Fitting a minibinder to a hydrophobic patch on RimM

A protein surface rich in valine, proline, leucine and phenylalanine offers few side chains for hydrogen bonding, so a binder faces the problem of covering an uneven, oily patch while keeping its own fold. The target here, ribosome maturation factor RimM from Eubacteriales, presents such a site to a 70-residue minibinder. Every structure and binding outcome described below is a computational prediction, not a measurement.

Target sequence: MIDKFRVGVITKTHGIKGEVSVFPTTDDNDRFEYLEKCYIKTGNKYTEVKVSGCKYFKNTVILKFEGLDKIEDVEKYIRSEIYVDRDDALALEDGEYYLADLIGLDVYEENGNKLGKIKDYLETPVQIVYIIEQEEEGKKDIMIPDVPEFIKDINLEENKMTVKLLKGMI

Starting binder: RRVEVEFYDGGFTMLRFDGIPFMLPDDADEEMAARINDHFDELIEENEDDREVVDALRDARAAWLRRRNQ

Predicted structure:
Amino acid sequence: MIDKFRVGVITKTHGIKGEVSVFPTTDDNDRFEYLEKCYIKTGNKYTEVKVSGCKYFKNTVILKFEGLDKIEDVEKYIRSEIYVDRDDALALEDGEYYLADLIGLDVYEENGNKLGKIKDYLETPVQIVYIIEQEEEGKKDIMIPDVPEFIKDINLEENKMTVKLLKGMI
Amino acid sequence: RRVEVEFYDGGFTMLRFDGIPFMLPDDADEEMAARINDHFDELIEENEDDREVVDALRDARAAWLRRRNQ
């Protein structure tokens, strides 16, 4: 399970009071204004910083960190990636999840029959389509659209997805 | 066939294109309908040199729209 999520990359300093320009690397780039803390990754090290300000400029986000008040405080972070904890990622409503967390989930029919594991997914303009690798060698992958008619339950703690199949899905 | 369409009593149309399934709700709201129409446009454009596929895609879109307008 992924513990930290990359949300952006520091590209340059902004102004003289310790602000930085951040290029978002997630589809949820509107969430920067709600961040209270994040982690700046340098090499293999994460440095926790508190976010004290946020503003938007075209396709970039301008962040201010508590205690980093001068250009020289942030110059060392140029090209560094910014991460958030899973708990600080976008608030998830019931039934919401990150697609990356679904890879490797065990997939079952409602009757308990095991179909296989989530191998991959397709993002399409209409909906996400899950690709399930069946346990039996030589069997075709099963493709299931991410809709309530077919996806009945997702339980990340049990590593389990429950689906309802229609004729022709296998 | 590269384009397959099935109609379901549960209020949706299933489009399969090259085996990839797309569930098209009969009661799609404006945002979903726009995405569905955009997807049909993309498929038609990508396959414009295959008249049979284009005709089948147009027929599939028309069939879904008829159910949506009911």

In the starting model, the binder's first two strands place Tyr8, Phe12 and Met14 around target Phe150 and Leu166. Its third strand, from Ile20 to Met23, runs across the site, and Ile36 and His39 on its first helix meet the target loop bearing Pro125 and Val126. Each mutant is made from, and compared with, the current lead, meaning the best design so far.

Q: Classify the predicted effect of M23D on binding as increased, decreased or unchanged.

A: Decreased, and sharply. Binder Met23 lies against target Val147 and makes a backbone hydrogen bond to target Gln127. With aspartate there, no reliable binding pose emerges. Aspartate has the same backbone groups, so the likely trouble is a charge placed on a nonpolar surface. The starting design remains the current lead.

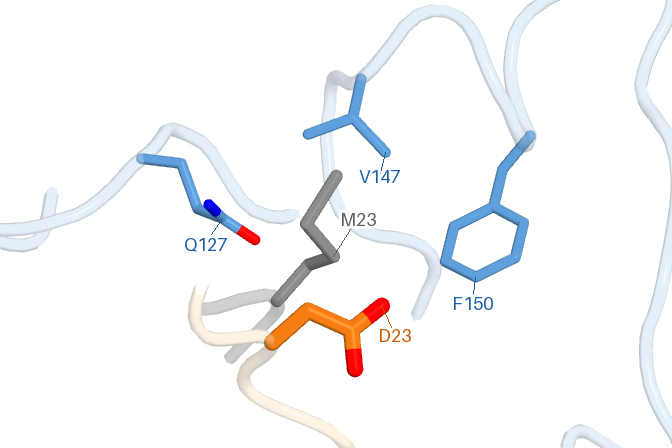
M23D beside target Gln127, Val147 and Phe150, with the old side chain in gray, the new one in orange and target residues in blue. Each close-up shows one of several predicted models, with close polar atoms joined by dashes; only those that persist from model to model count as bonds in the text.

Q: Is the H39L mutant predicted to bind more tightly than the current lead?

A: Yes, more tightly. Leucine touches target Pro125 and Val126 just as histidine does, and binder Ile20 gains a contact with target Met143. A fully nonpolar side chain probably suits proline and valine better than a polar ring. H39L is carried forward.

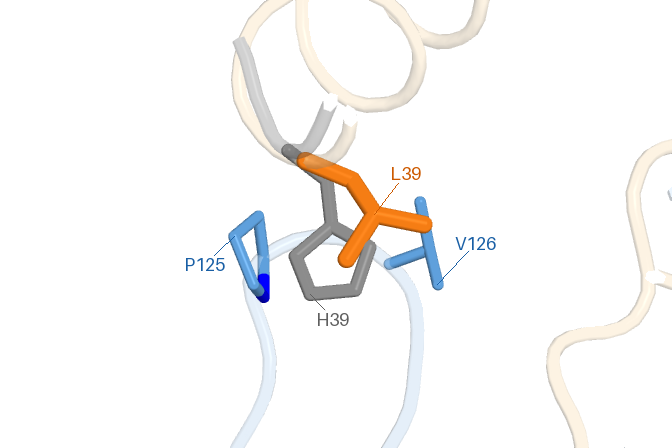
H39L with target Pro125 and Val126.

Q: Is E31Q a good idea or a bad idea for binding?

A: Neither, really. Predicted binding holds steady. Neither glutamate nor glutamine at this position in the binder's first helix keeps a contact with the target, which may be why removing the charge matters little, although the pose shifts. The substitution is not kept.

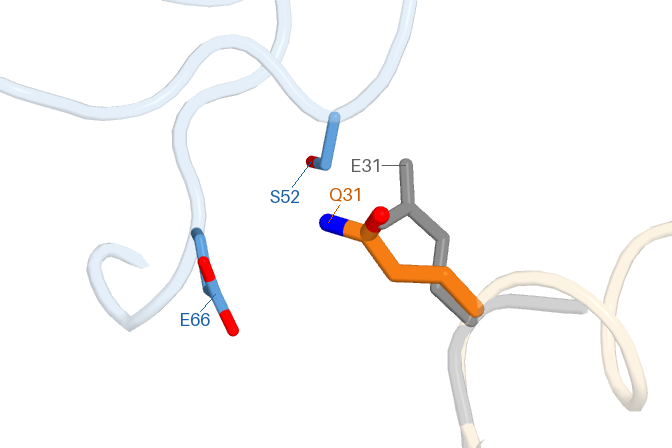
E31Q, shown with target Ser52 and Glu66.

Q: After I36L, is the binder expected to hold the target more or less avidly?

A: Far less avidly, it seems. Binder Ile36 rests on target Val126, whereas the leucine mutant cannot be placed on the target with confidence. The two side chains are isomers, which suggests that the position of the branch matters here. Ile36 stays.

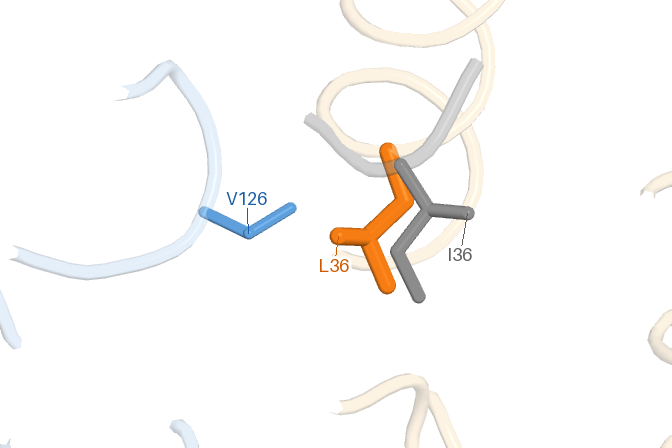
I36L next to target Val126.

Q: Does D29E make this a weaker binder in the model?

A: No, a stronger one. This binder loop position has no lasting target contact as either aspartate or glutamate. Binder Met23 newly reaches target Phe150, but the contacts do not explain how the longer acid brings this about. The current lead becomes H39L+D29E.

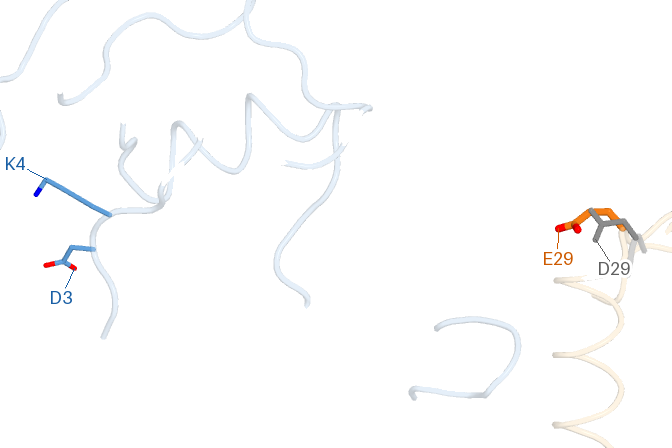
D29E, shown with target Asp3 and Lys4.

Q: Is computed binding increased, decreased or unchanged by L39F?

A: Greatly decreased. Binder Leu39 sits on target Pro125 and Val126, and phenylalanine in its place leaves no trustworthy pose. The ring is hydrophobic too, but may be too bulky for this loop. Leucine is retained.

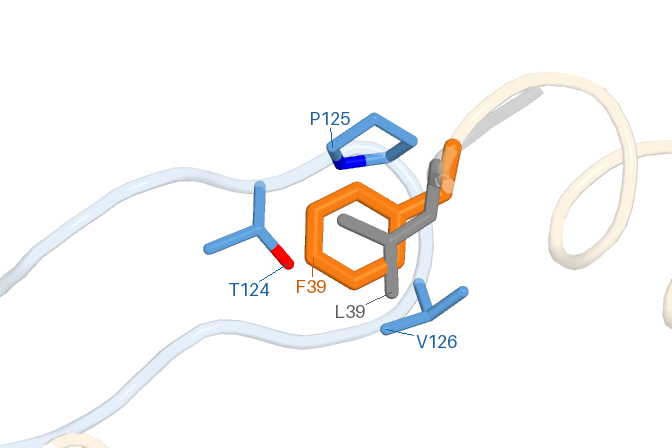
L39F with target Thr124, Pro125 and Val126.

Q: Does the L39I mutant bind more tightly than the current lead in the prediction?

A: No, much less tightly. Leucine's fit against target Pro125 and Val126 gives way to an uncertain placement of the binder. Size is unchanged, so isoleucine's branch close to the backbone plausibly disturbs the packing or the helix. The mutant is dropped.

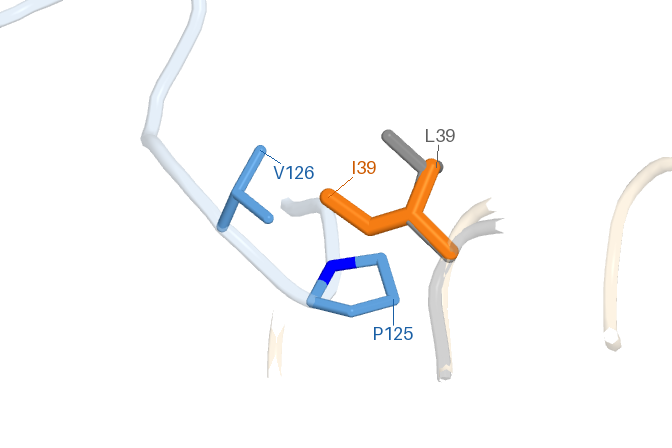
L39I beside target Pro125 and Val126.

Q: What about F7V: good or bad for binding?

A: Neither; modelled binding is about the same. Position 7, on the binder's first strand, has no consistent target contact before or after. Its neighbour Tyr8 gains a hydrogen bond to the backbone of target Lys167, without evident benefit. Phe7 stays.

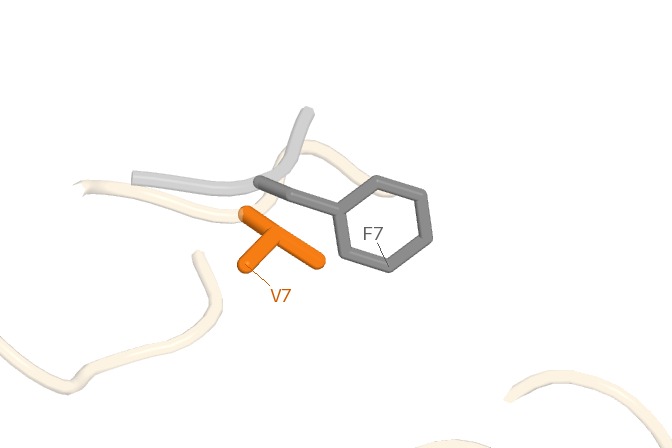
F7V, with no target residue near enough to be drawn.

Q: With F12S, is the target bound more or less avidly?

A: Less avidly, the prediction suggests. Binder Phe12, on the second strand, covers target Phe150 and Leu166. Serine keeps neither contact, and binder Met23 also loses one with target Glu149. A small polar group presumably leaves this hydrophobic pair exposed. Phe12 is retained.

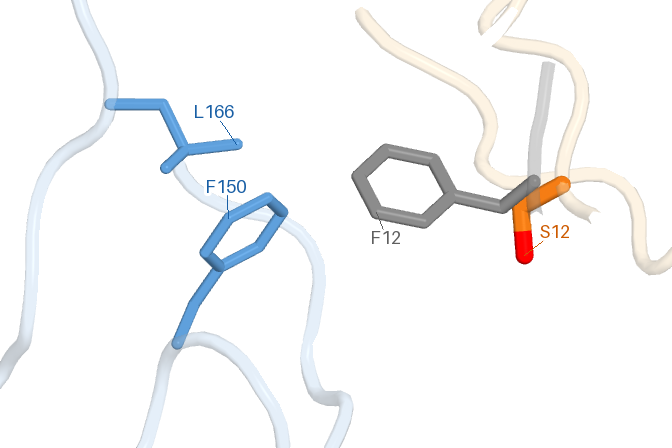
F12S with target Phe150 and Leu166.

Q: Does Y8W weaken predicted binding?

A: Yes, by a wide margin. Binder Tyr8 touches target Leu166, and tryptophan reaches target Phe150 as well. However, binder Phe12 loses both of those partners, and binder Phe22 loses target Val126. The larger ring appears to displace its neighbour, so a local gain can be an overall loss. Tyr8 stays.

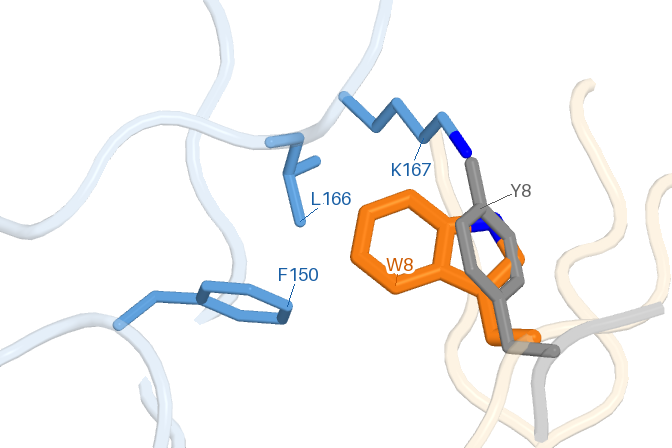
Y8W near target Phe150, Leu166 and Lys167.

Q: Classify the expected effect of R35M on binding: increased, decreased or unchanged?

A: Strongly decreased. Arg35, on the binder's first helix, hydrogen-bonds to the backbone of target Pro125 and Val126, while methionine only grazes them. Even nonpolar residues offer backbone carbonyls, and methionine's inability to donate to them probably explains the loss. Arginine is kept.

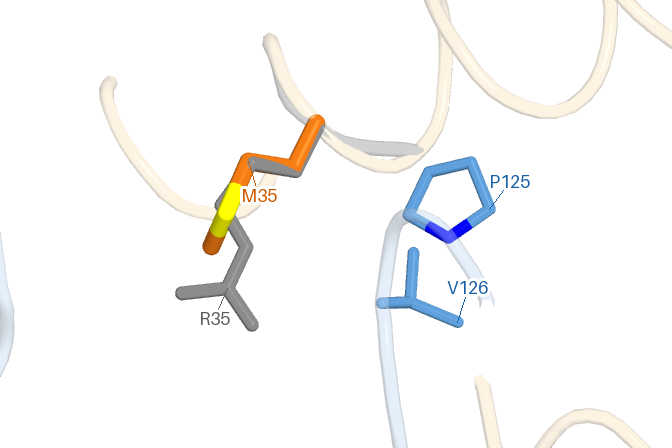
R35M beside target Pro125 and Val126.

Q: Is the M23F mutant computed to bind more tightly than the current lead?

A: Yes, more tightly. Phenylalanine preserves methionine's backbone hydrogen bond to target Gln127 and its contacts with target Val147, Glu149 and Phe150, and adds target Pro145. The broad ring seems to fill this mostly nonpolar surface more completely. The current lead is now H39L+D29E+M23F.

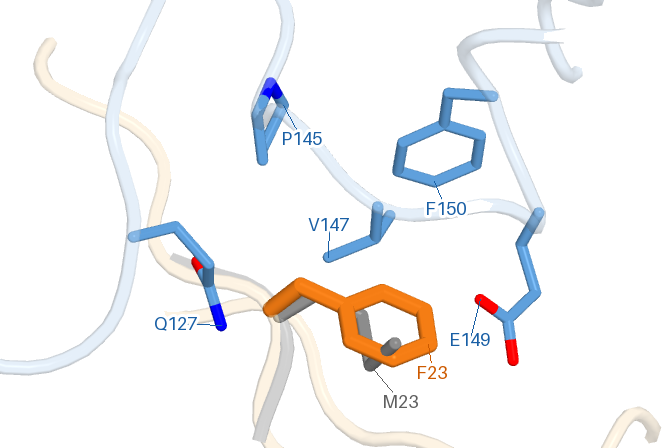
M23F among target Gln127, Pro145, Val147, Glu149 and Phe150.

Q: With Phe23 in the binder, is L39F a good idea or a bad one?

A: A bad one; predicted binding drops steeply. This time phenylalanine does lie on target Pro125 and Val126, as leucine does, but the pose shifts. The ring may fit only by pushing the binder out of its preferred position. Leu39 stays.

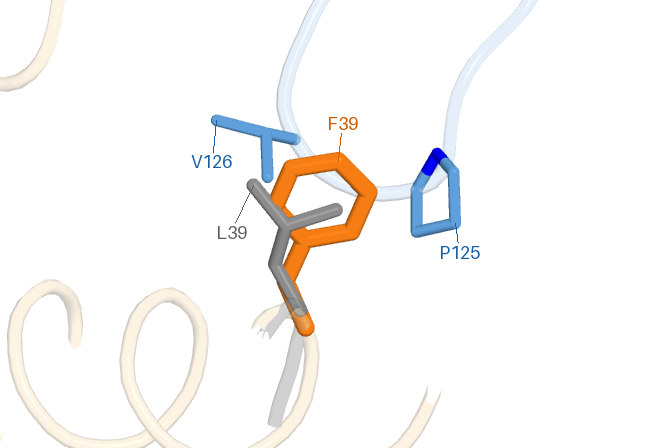
L39F against target Pro125 and Val126.

Q: After L39W, is modelled binding more or less avid?

A: Much less avid, it seems. Leucine's contacts with target Pro125 and Val126 give way to a complex with no dependable pose. Tryptophan is larger than phenylalanine, which supports the inference that room is limited. The current lead is unchanged.

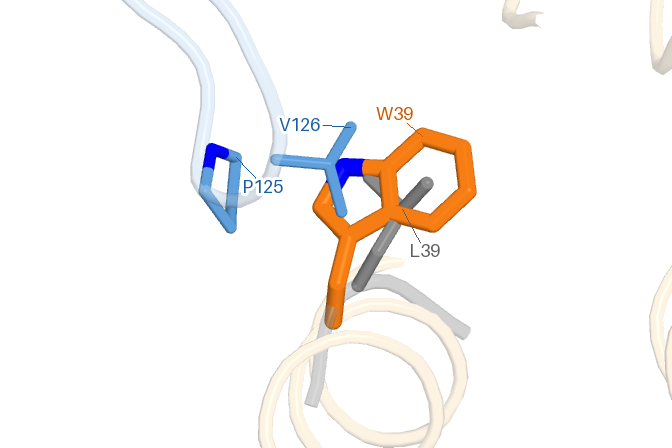
L39W with target Pro125 and Val126.

Q: Does I36L, now added to H39L+D29E+M23F, make a weaker binder?

A: Yes, it is predicted to be weaker, though the drop is smaller than before. Leucine here touches target Val126 as isoleucine does, and binder Met14 gains target Pro145. These contacts do not account for the loss; a subtler mismatch in shape may. Ile36 is retained.

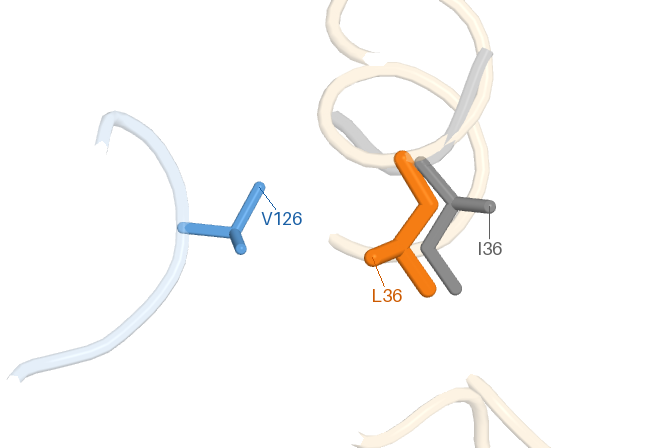
I36L beside target Val126.

Q: Classify predicted binding after G19A as increased, decreased or unchanged.

A: Decreased severely. Gly19, in the loop before the binder's third strand, only brushes target Met143, yet the alanine mutant has no convincing pose. Glycine may permit a backbone turn that alanine resists, or there may be no space for a methyl group. Glycine stays.

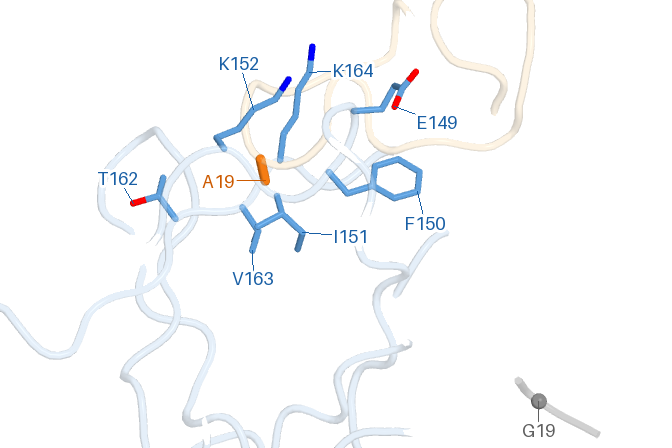
G19A, shown with target residues including Glu149, Phe150, Ile151 and Lys152.

Q: Is the R16Y mutant expected to bind more tightly than the current lead?

A: Yes, more tightly. Arg16, on the binder's second strand, has only a glancing contact with target Met169, whereas tyrosine settles against target Gly168. Binder Phe12 also picks up target Glu149, and binder Met14 picks up target Leu166. Having no side chain, glycine probably lets a flat ring approach the target helix closely. R16Y is carried forward.

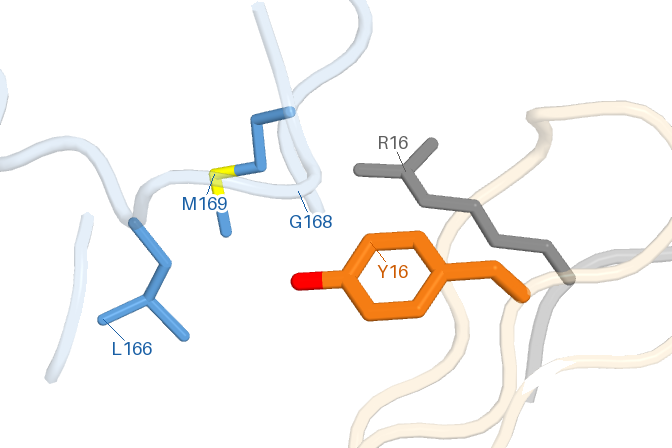
R16Y near target Leu166, Gly168 and Met169.

Q: Does M14D make this a weaker binder in the prediction?

A: Yes, far weaker. Binder Met14 nestles against target Phe150 and Leu166, and with aspartate the model finds no credible arrangement. The likely cost is stripping water from a carboxylate to bury it between hydrophobic residues. Met14 stays.

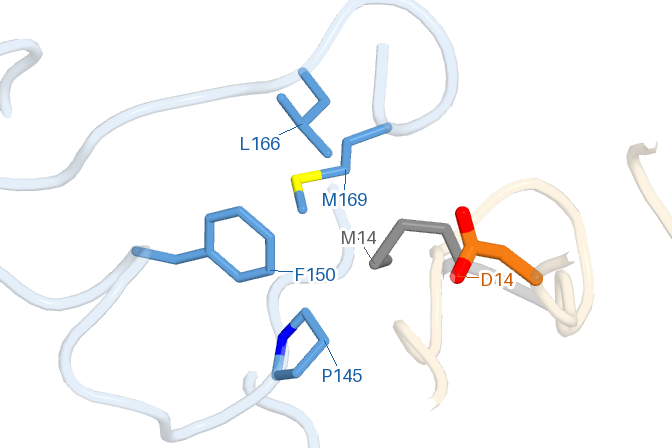
M14D among target Pro145, Phe150, Leu166 and Met169.

The best design overall is R16Y+M23F+D29E+H39L. It is predicted to bind far better than the starting binder, and its interface is modelled with confidence.

Final binder: RRVEVEFYDGGFTMLYFDGIPFFLPDDAEEEMAARINDLFDELIEENEDDREVVDALRDARAAWLRRRNQ

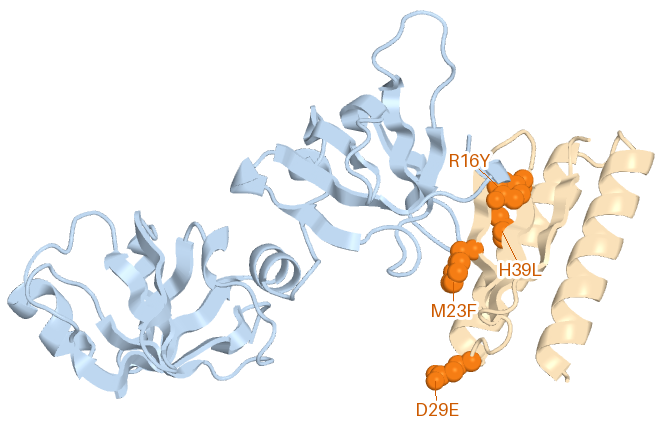
The whole final complex, with the target in pale blue, the binder in pale orange and the side chains that differ from the start as orange spheres.

For this target, the predictions favor a broad hydrophobic face on the binder's strands. Binder Tyr8, Phe12 and Met14 together cover target Phe150 and Leu166, and a tyrosine at 16 extends that face to target Gly168. Binder Ile20, Pro21 and Phe22 continue the packing, while phenylalanine at 23 combines wide nonpolar contact with a backbone hydrogen bond to target Gln127. At the target's Pro125 and Val126, the models favor a specific trio from the binder's helix: hydrogen-bonding arginine at 35, isoleucine at 36 and leucine at 39. In the binder's loops they prefer glycine at 19 and, for unclear reasons, glutamate at 29.

The predictions argue against aspartate at binder positions 14 and 23, serine at 12, tryptophan at 8, methionine at 35 and large rings at 39. Even exchanging leucine and isoleucine at 36 or 39 lowers predicted binding, so this site appears to ask for the right shape as well as hydrophobicity.